The target is a bacterial STAS/SEC14 domain-containing protein.

Target sequence: MFESEYARCEYIEKDNVVFHTWKKEAHYDDYRDPVKASLELLRDHENSVFIVDARNGFEDVPEDVEWGFKWFLPELKKTGCKIWGFILPQVCQIEGEIDLWTKEIEKNFRVIRAESYEDIVKQIGVGV

Starting minibinder: PTFEELLAELEKLDKMSIEEKAELRKKYGGVFREYREKNRDDPESKEAYRKMIEIGIDLGKSQ

This is the structural model for those sequences.
């Protein structure tokens, strides 16, 4: 498990999920360190599902987006992860950015959006 | 460089090469961040943000 002021990252064995929770706005190292921690959990748990709780989500700086696409996405693909879930609020202020990410990540991953962790887990079984 | 100049360049985003996008971010990154900090809810600020995110995606994929 990883925990910082900005995020929590944990493996949930019963669901085979790497669960990444954003707690507050993070940029640069404060953003990248939790993302790296989640990647290590995904590496340790082959074929696990990646779920990001973005109910406290925030606008990224463009440099972190570049880093994510240059490094994080290629590395995530190598872990065998096939499913990327987003937990979003009913009214999502960052929906535009989430849509931009989704356009690219859905080329290699099944993307699931829901308002709770439980709802994402339920959907995993439906979209075989 | 000014935020108004950045807006004008961003209108041409769909016609920019990767090299032009990298130059734009290098030249206007400071002005963009400064304007965002002071004017987050301004419509032009939000549109510039979206386009700067698109540039970040394109630059990350090009490597």

All structures and changes in binding described here come from computation, not from experiment.

## Step 1: I57F/G60M/K61R

I57F/G60M/K61R, in the binder's third helix, was predicted to weaken binding. F57 added target V65 and W101 to the isoleucine's contacts, M60 lay against V65, E66 and F69, and R61 kept the salt bridge to E104 but left F69. Elsewhere, binder R40, I53 and L59 lost contacts, so the extra bulk may have shifted the fit. The starting design remained the template.

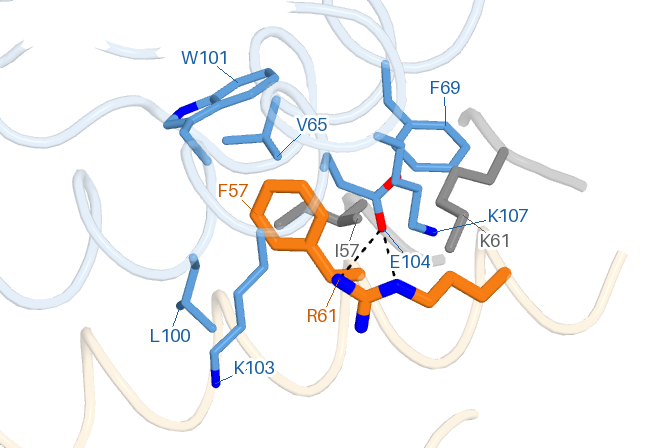
I57F and K61R near target V65, F69, W101 and E104, with old side chains gray, new ones orange and target residues blue. Here and below, any dashes link polar atoms that lie close in one sampled model; the text counts only contacts that most of the models share.

## Step 2: G56A

With G56A, predicted affinity was much higher. The glycine in helix 3 had only grazed target P62, V65 and E66, whereas alanine nestled against them. Its methyl group probably filled a small gap, and alanine also favors a helix more than glycine does. Although binder I53 lost touch with target E97, this became the template.

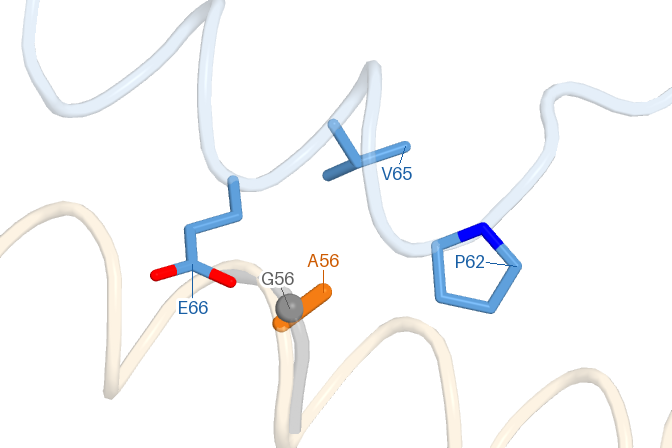
G56A beside target P62, V65 and E66.

## Step 3: A56L

A56L was predicted to be very damaging. Leucine still touched target P62 and V65 but not E66, while binder I53 came away from target P62 and binder I57 from target E104. The gap was likely too small for leucine, which would then prop the helix away from the surface. Alanine stayed.

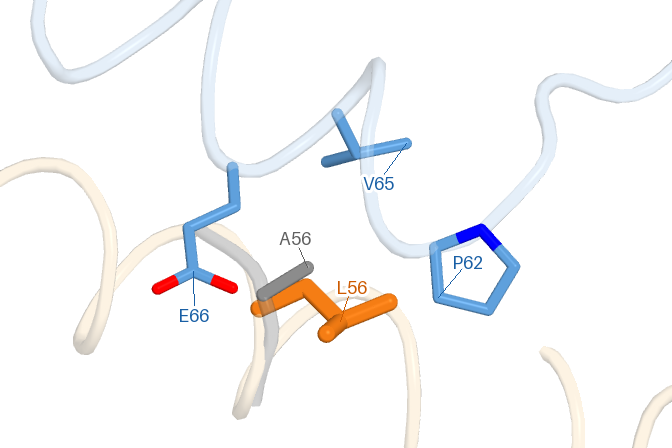
A56L beside target P62, V65 and E66.

## Step 4: R50S/Q63D

Predicted affinity was lower for R50S/Q63D, and the pair was dropped. Binder position 50 only brushed target L100 with either residue. The C-terminal Q63 had hydrogen-bonded to target E66 and K70, and the shorter aspartate held neither. That loss, plus a negative charge near E66, is a plausible cause, though the mutations were not separated.

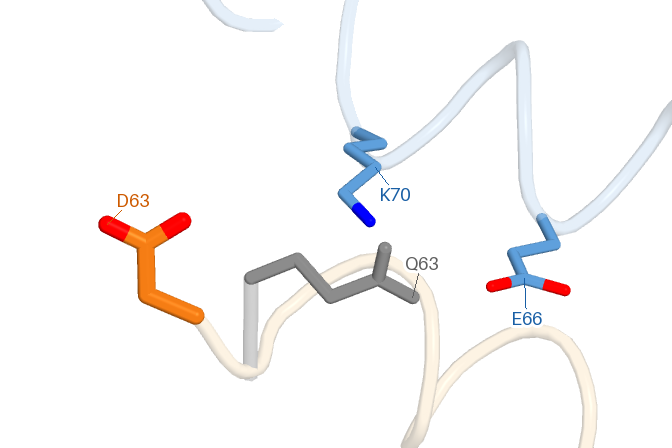
Q63D near target E66 and K70.

## Step 5: R40K/I57V/Q63L

R40K/I57V/Q63L was predicted to weaken binding sharply. In the loop before helix 3, lysine failed to keep R40's salt bridges to target E25 and E59. V57 retained target F69 but not L100 or E104, and L63 could not replace the glutamine's hydrogen bonds. With losses at every site, none could be singled out, and the template was unchanged.

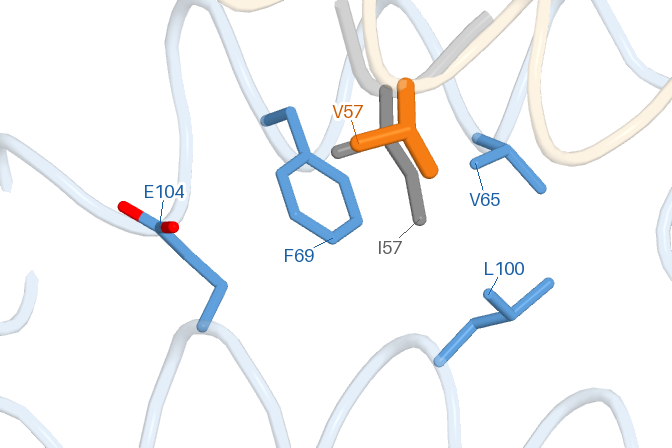
I57V among target V65, F69, L100 and E104.

## Step 6: K61H

On its own, K61H gave a much lower predicted affinity. Binder K61 had lain against target F69 and formed a salt bridge with E104, despite the like-charged K107 nearby. Histidine kept F69 but offered E104 only a hydrogen bond. Being shorter and mostly neutral, it was probably a poor substitute for a flexible positive side chain, so lysine was retained.

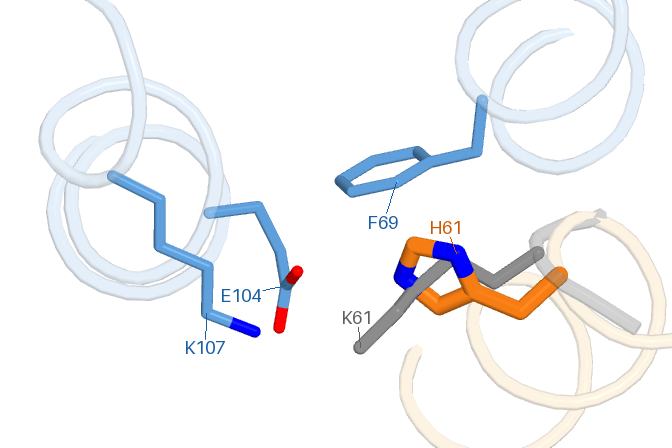
K61H near target F69, E104 and K107.

## Step 7: A56P

A56P was predicted to be very harmful and was discarded. No reliable bound arrangement emerged to compare with alanine's fit against target P62, V65 and E66. Proline lacks the backbone NH that a helix needs, so it may have distorted the binder's main contact helix.

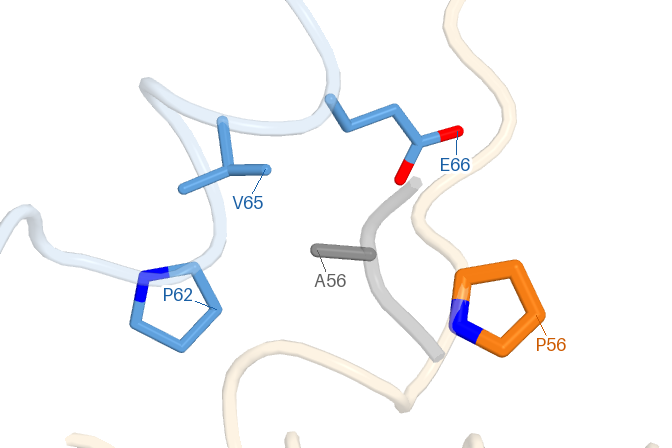
A56P beside target P62, V65 and E66.

## Step 8: F32Y/R40Y/I57L

For F32Y/R40Y/I57L, predicted affinity fell steeply. Y32 in helix 2 and L57 kept their predecessors' target partners, but Y40 merely rested against target E59, without the arginine's salt bridges. Binder Y49 also lost a hydrogen bond to the backbone of target D60, and binder K61 left target F69. Lost charge pairing and a shifted fit could both have contributed. The template stood.

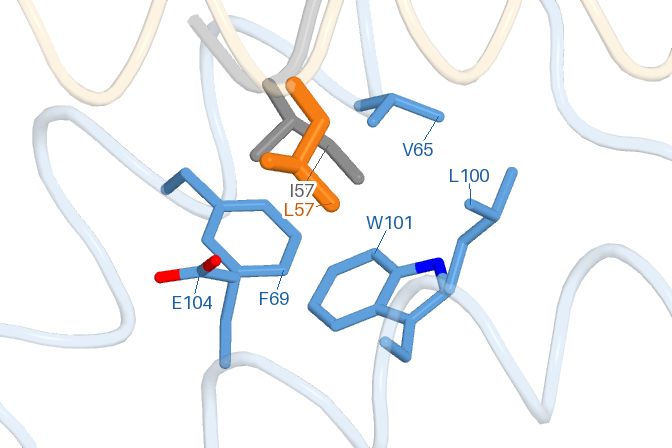
I57L among target V65, F69, L100, W101 and E104.

## Step 9: Y49M/A56E

Y49M/A56E was also predicted to be severely damaging, with no dependable placement of the binder. Methionine could not reproduce the hydrogen bonds from binder Y49 to target E97 and the D60 backbone. Glutamate at 56 would put a large acidic group in a tight space beside target E66. Either might have sufficed, and neither was kept.

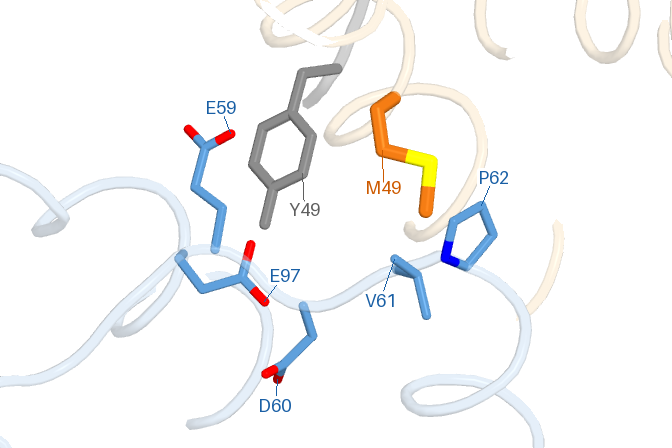
Y49M near target E59, D60, P62 and E97.

## Step 10: R25F/I53L/A56G

R25F/I53L/A56G left predicted affinity about the same and was not adopted. Glycine again gave up the snug fit at 56. F25 in helix 2 traded a salt bridge with target E66 for close contact with P62 and E66, L53 added target E97, and binder M52 reached P62. Given step 2, these gains probably offset the loss of alanine.

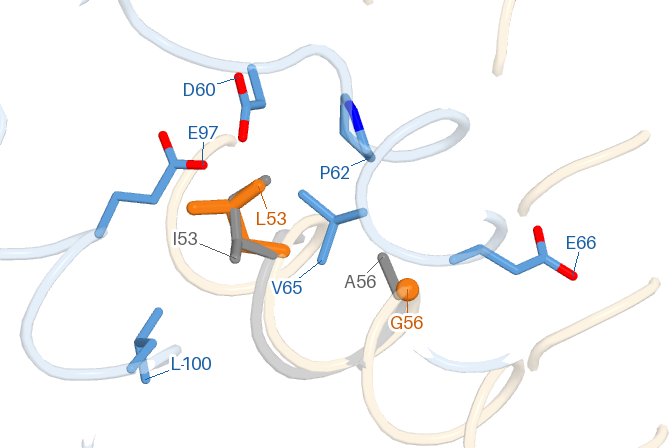
I53L and A56G near target P62, V65, E66, E97 and L100.

## Step 11: I53L/E54I

I53L/E54I was predicted to strengthen binding. L53 kept target P62, V65 and L100 and again added E97. Position 54 still touched target L100, now with a hydrophobic side chain, which should suit a leucine and removes a negative charge from beside an acidic surface. The credit could not be divided, and both mutations joined G56A in the template.

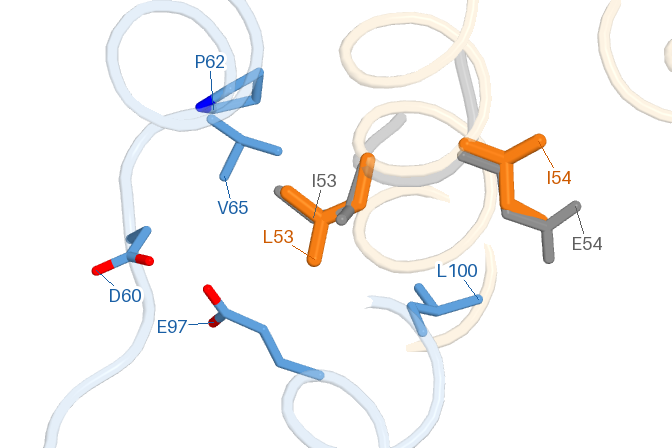
I53L and E54I near target P62, V65, E97 and L100.

## Step 12: R40N/R50L

R40N/R50L was predicted to be tolerated, without a gain, so the template stayed. N40 lost the salt bridges to target E25 and E59, and binder F32 left target P62. However, L50 settled against target G96 and L100, where arginine had hardly made contact. Better hydrophobic packing may have balanced those losses.

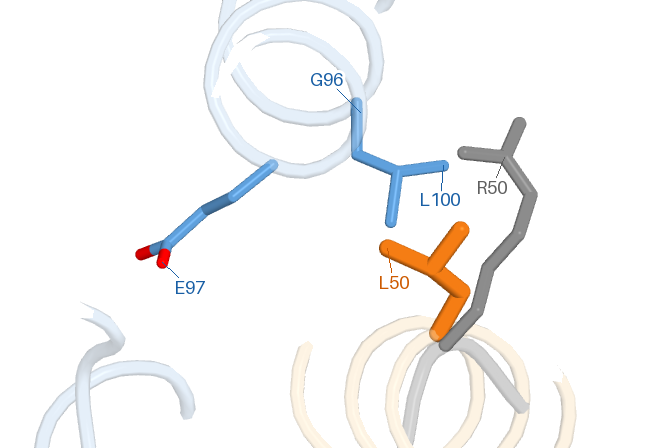
R50L near target G96, E97 and L100.

## Step 13: G29S

G29S was predicted to be harmless but no improvement. Neither glycine nor serine at this helix 2 position made lasting contact with the target, which likely explains the indifference. It was not carried forward.

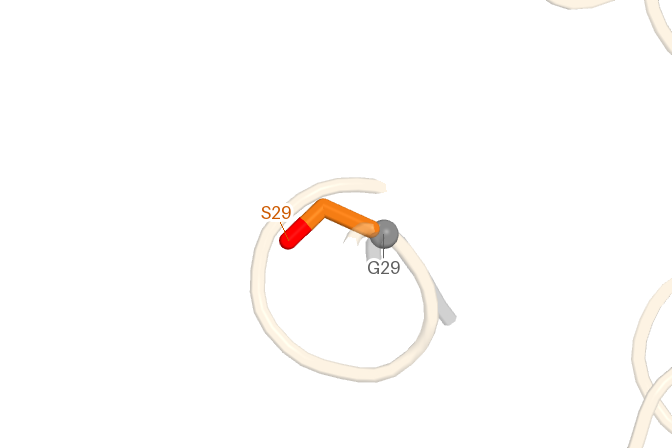
G29S, with no target residue close enough to be drawn.

## Step 14: I57V

I57V alone made little difference to predicted affinity and was not kept. Valine held target F69 and L100 but lost E104, and binder I54 slipped off L100. This suggests that the drop in step 5 owed more to the other mutations or their combination, although the template had changed since then.

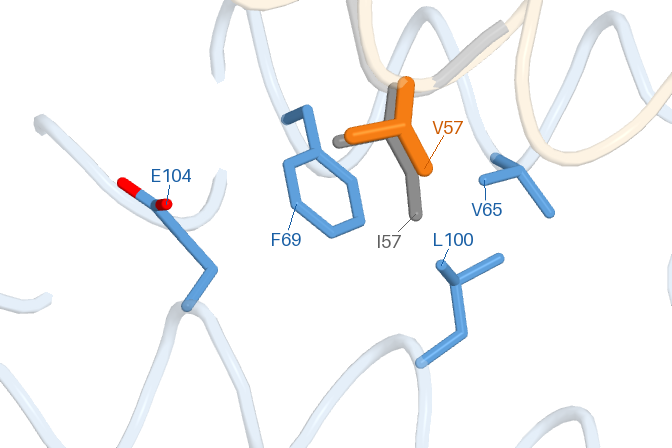
I57V near target V65, F69, L100 and E104.

## Step 15: F32Y/E37A/R50I

F32Y/E37A/R50I was predicted to be advantageous and became the template. I50 lay against target G96 and L100, much as leucine had, this time with R40 intact. Y32 stayed on target P62, and A37 removed a negative charge without touching the target. Binder K46 gained a salt bridge to target E59 and binder I57 reached target V65, though binder Y49 lost its backbone hydrogen bond. I50 is a likely contributor, but it was not tested alone.

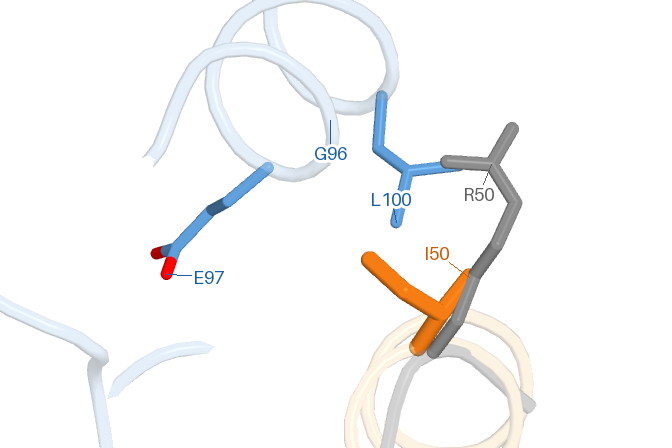
R50I near target G96, E97 and L100.

## Step 16: R36Y/A56I/G60E

Predicted affinity was far lower with R36Y/A56I/G60E, and the complex could not be modelled reliably. Tyrosine removed the charge that binder R36 had paired with target E59. Isoleucine probably overfilled the space at 56, and E60 would bring an acid close to target E66. All were rejected.

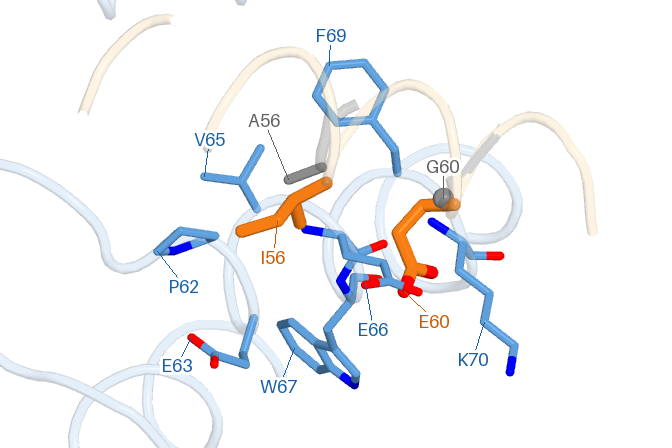
A56I and G60E, laid onto the template's pose, near target P62, V65, E66, F69 and K70.

## Step 17: R33S

R33S was predicted to be neutral, although serine lost the helix 2 arginine's salt bridge to target E63. That pair may add little, as is common for salt bridges exposed to water. The template kept R33.

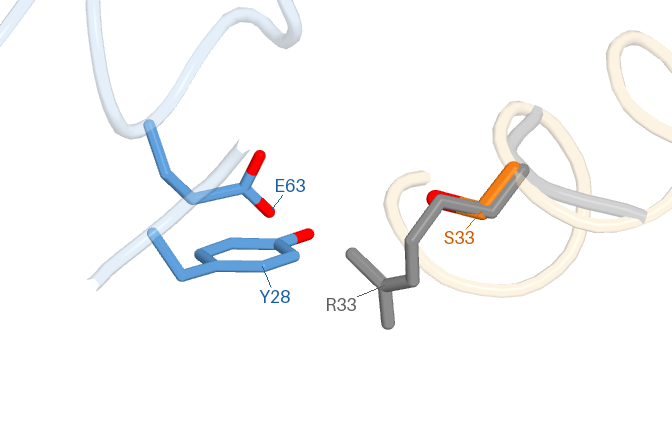
R33S near target Y28 and E63.

## Step 18: I57A

With I57A, predicted affinity hardly moved. Alanine kept target F69 and L100 but lost V65 and E104, while binder I50 and L53 came off L100. The contacts do not explain why this cost so little. Isoleucine remained in the template.

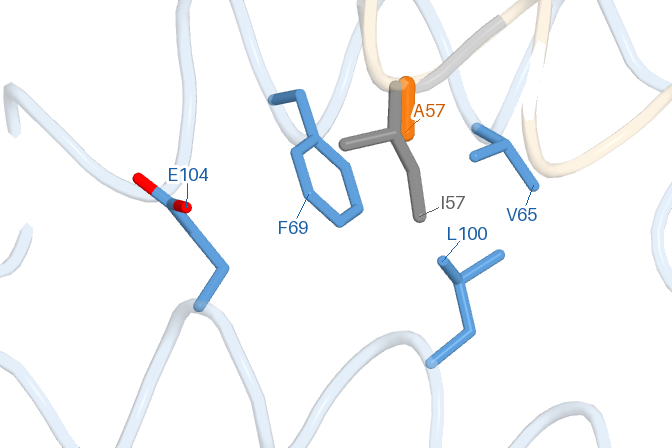
I57A among target V65, F69, L100 and E104.

## Step 19: R25M/I50R/I54E

R25M/I50R/I54E was predicted to be harmful and was dropped. M25 exchanged the salt bridge to target E66 for contact with P62. The other mutations restored the original charged residues beside target L100, with R50 losing the close fit against G96 and L100. Binder K46 and I57 also lost their recently gained contacts. This fits a preference for hydrophobic residues around L100, though R25M may share the blame.

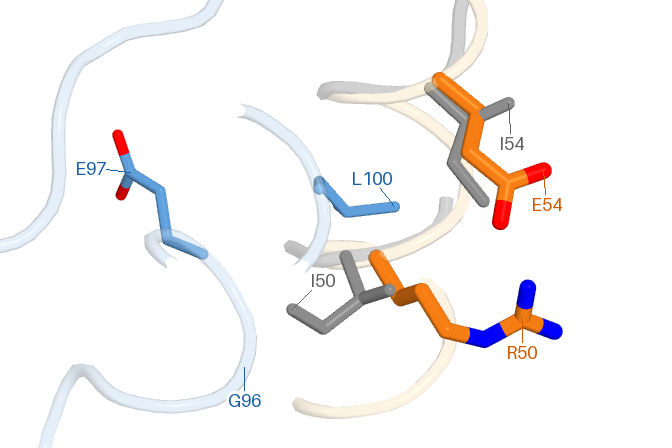
I50R and I54E near target G96, E97 and L100.

## The final design

The best design came from step 15 and carried F32Y/E37A/R50I/I53L/E54I/G56A. Its predicted affinity was much higher than the starting design's, and its interface was modelled with confidence.

Final sequence: PTFEELLAELEKLDKMSIEEKAELRKKYGGVYREYRAKNRDDPESKEAYIKMLIIAIDLGKSQ

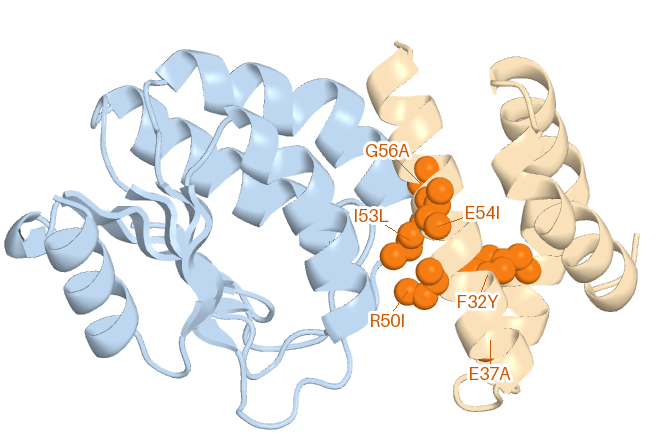
The final complex, with the target pale blue, the binder pale orange and side chains that differ from the start shown as orange spheres.

## What this target wants

The predictions favor a helix laid along the target's hydrophobic P62, V65, F69 and L100. The clearest preference is alanine at binder position 56, facing target P62, V65 and E66. Glycine seems to underfill that space, and every variant with a larger residue or proline there had much lower predicted affinity. Around target L100, the predictions favor aliphatic side chains at binder positions 50, 53 and 54, though that evidence comes from combined mutations. Binder position 57 tolerated isoleucine, valine or alanine.

Around this core, the predictions favor polar partners for a largely acidic rim. Binder K61 against target E104 has the most direct support. Combined mutations also argue for keeping binder R36 and R40 near target E59, Y49 hydrogen-bonded to target E97, and Q63 against target E66 and K70, while binder R33 appears dispensable. The main things to avoid are bulk or proline at binder position 56, histidine at 61 and, less certainly, large residues at 60 or new acidic groups near target E66.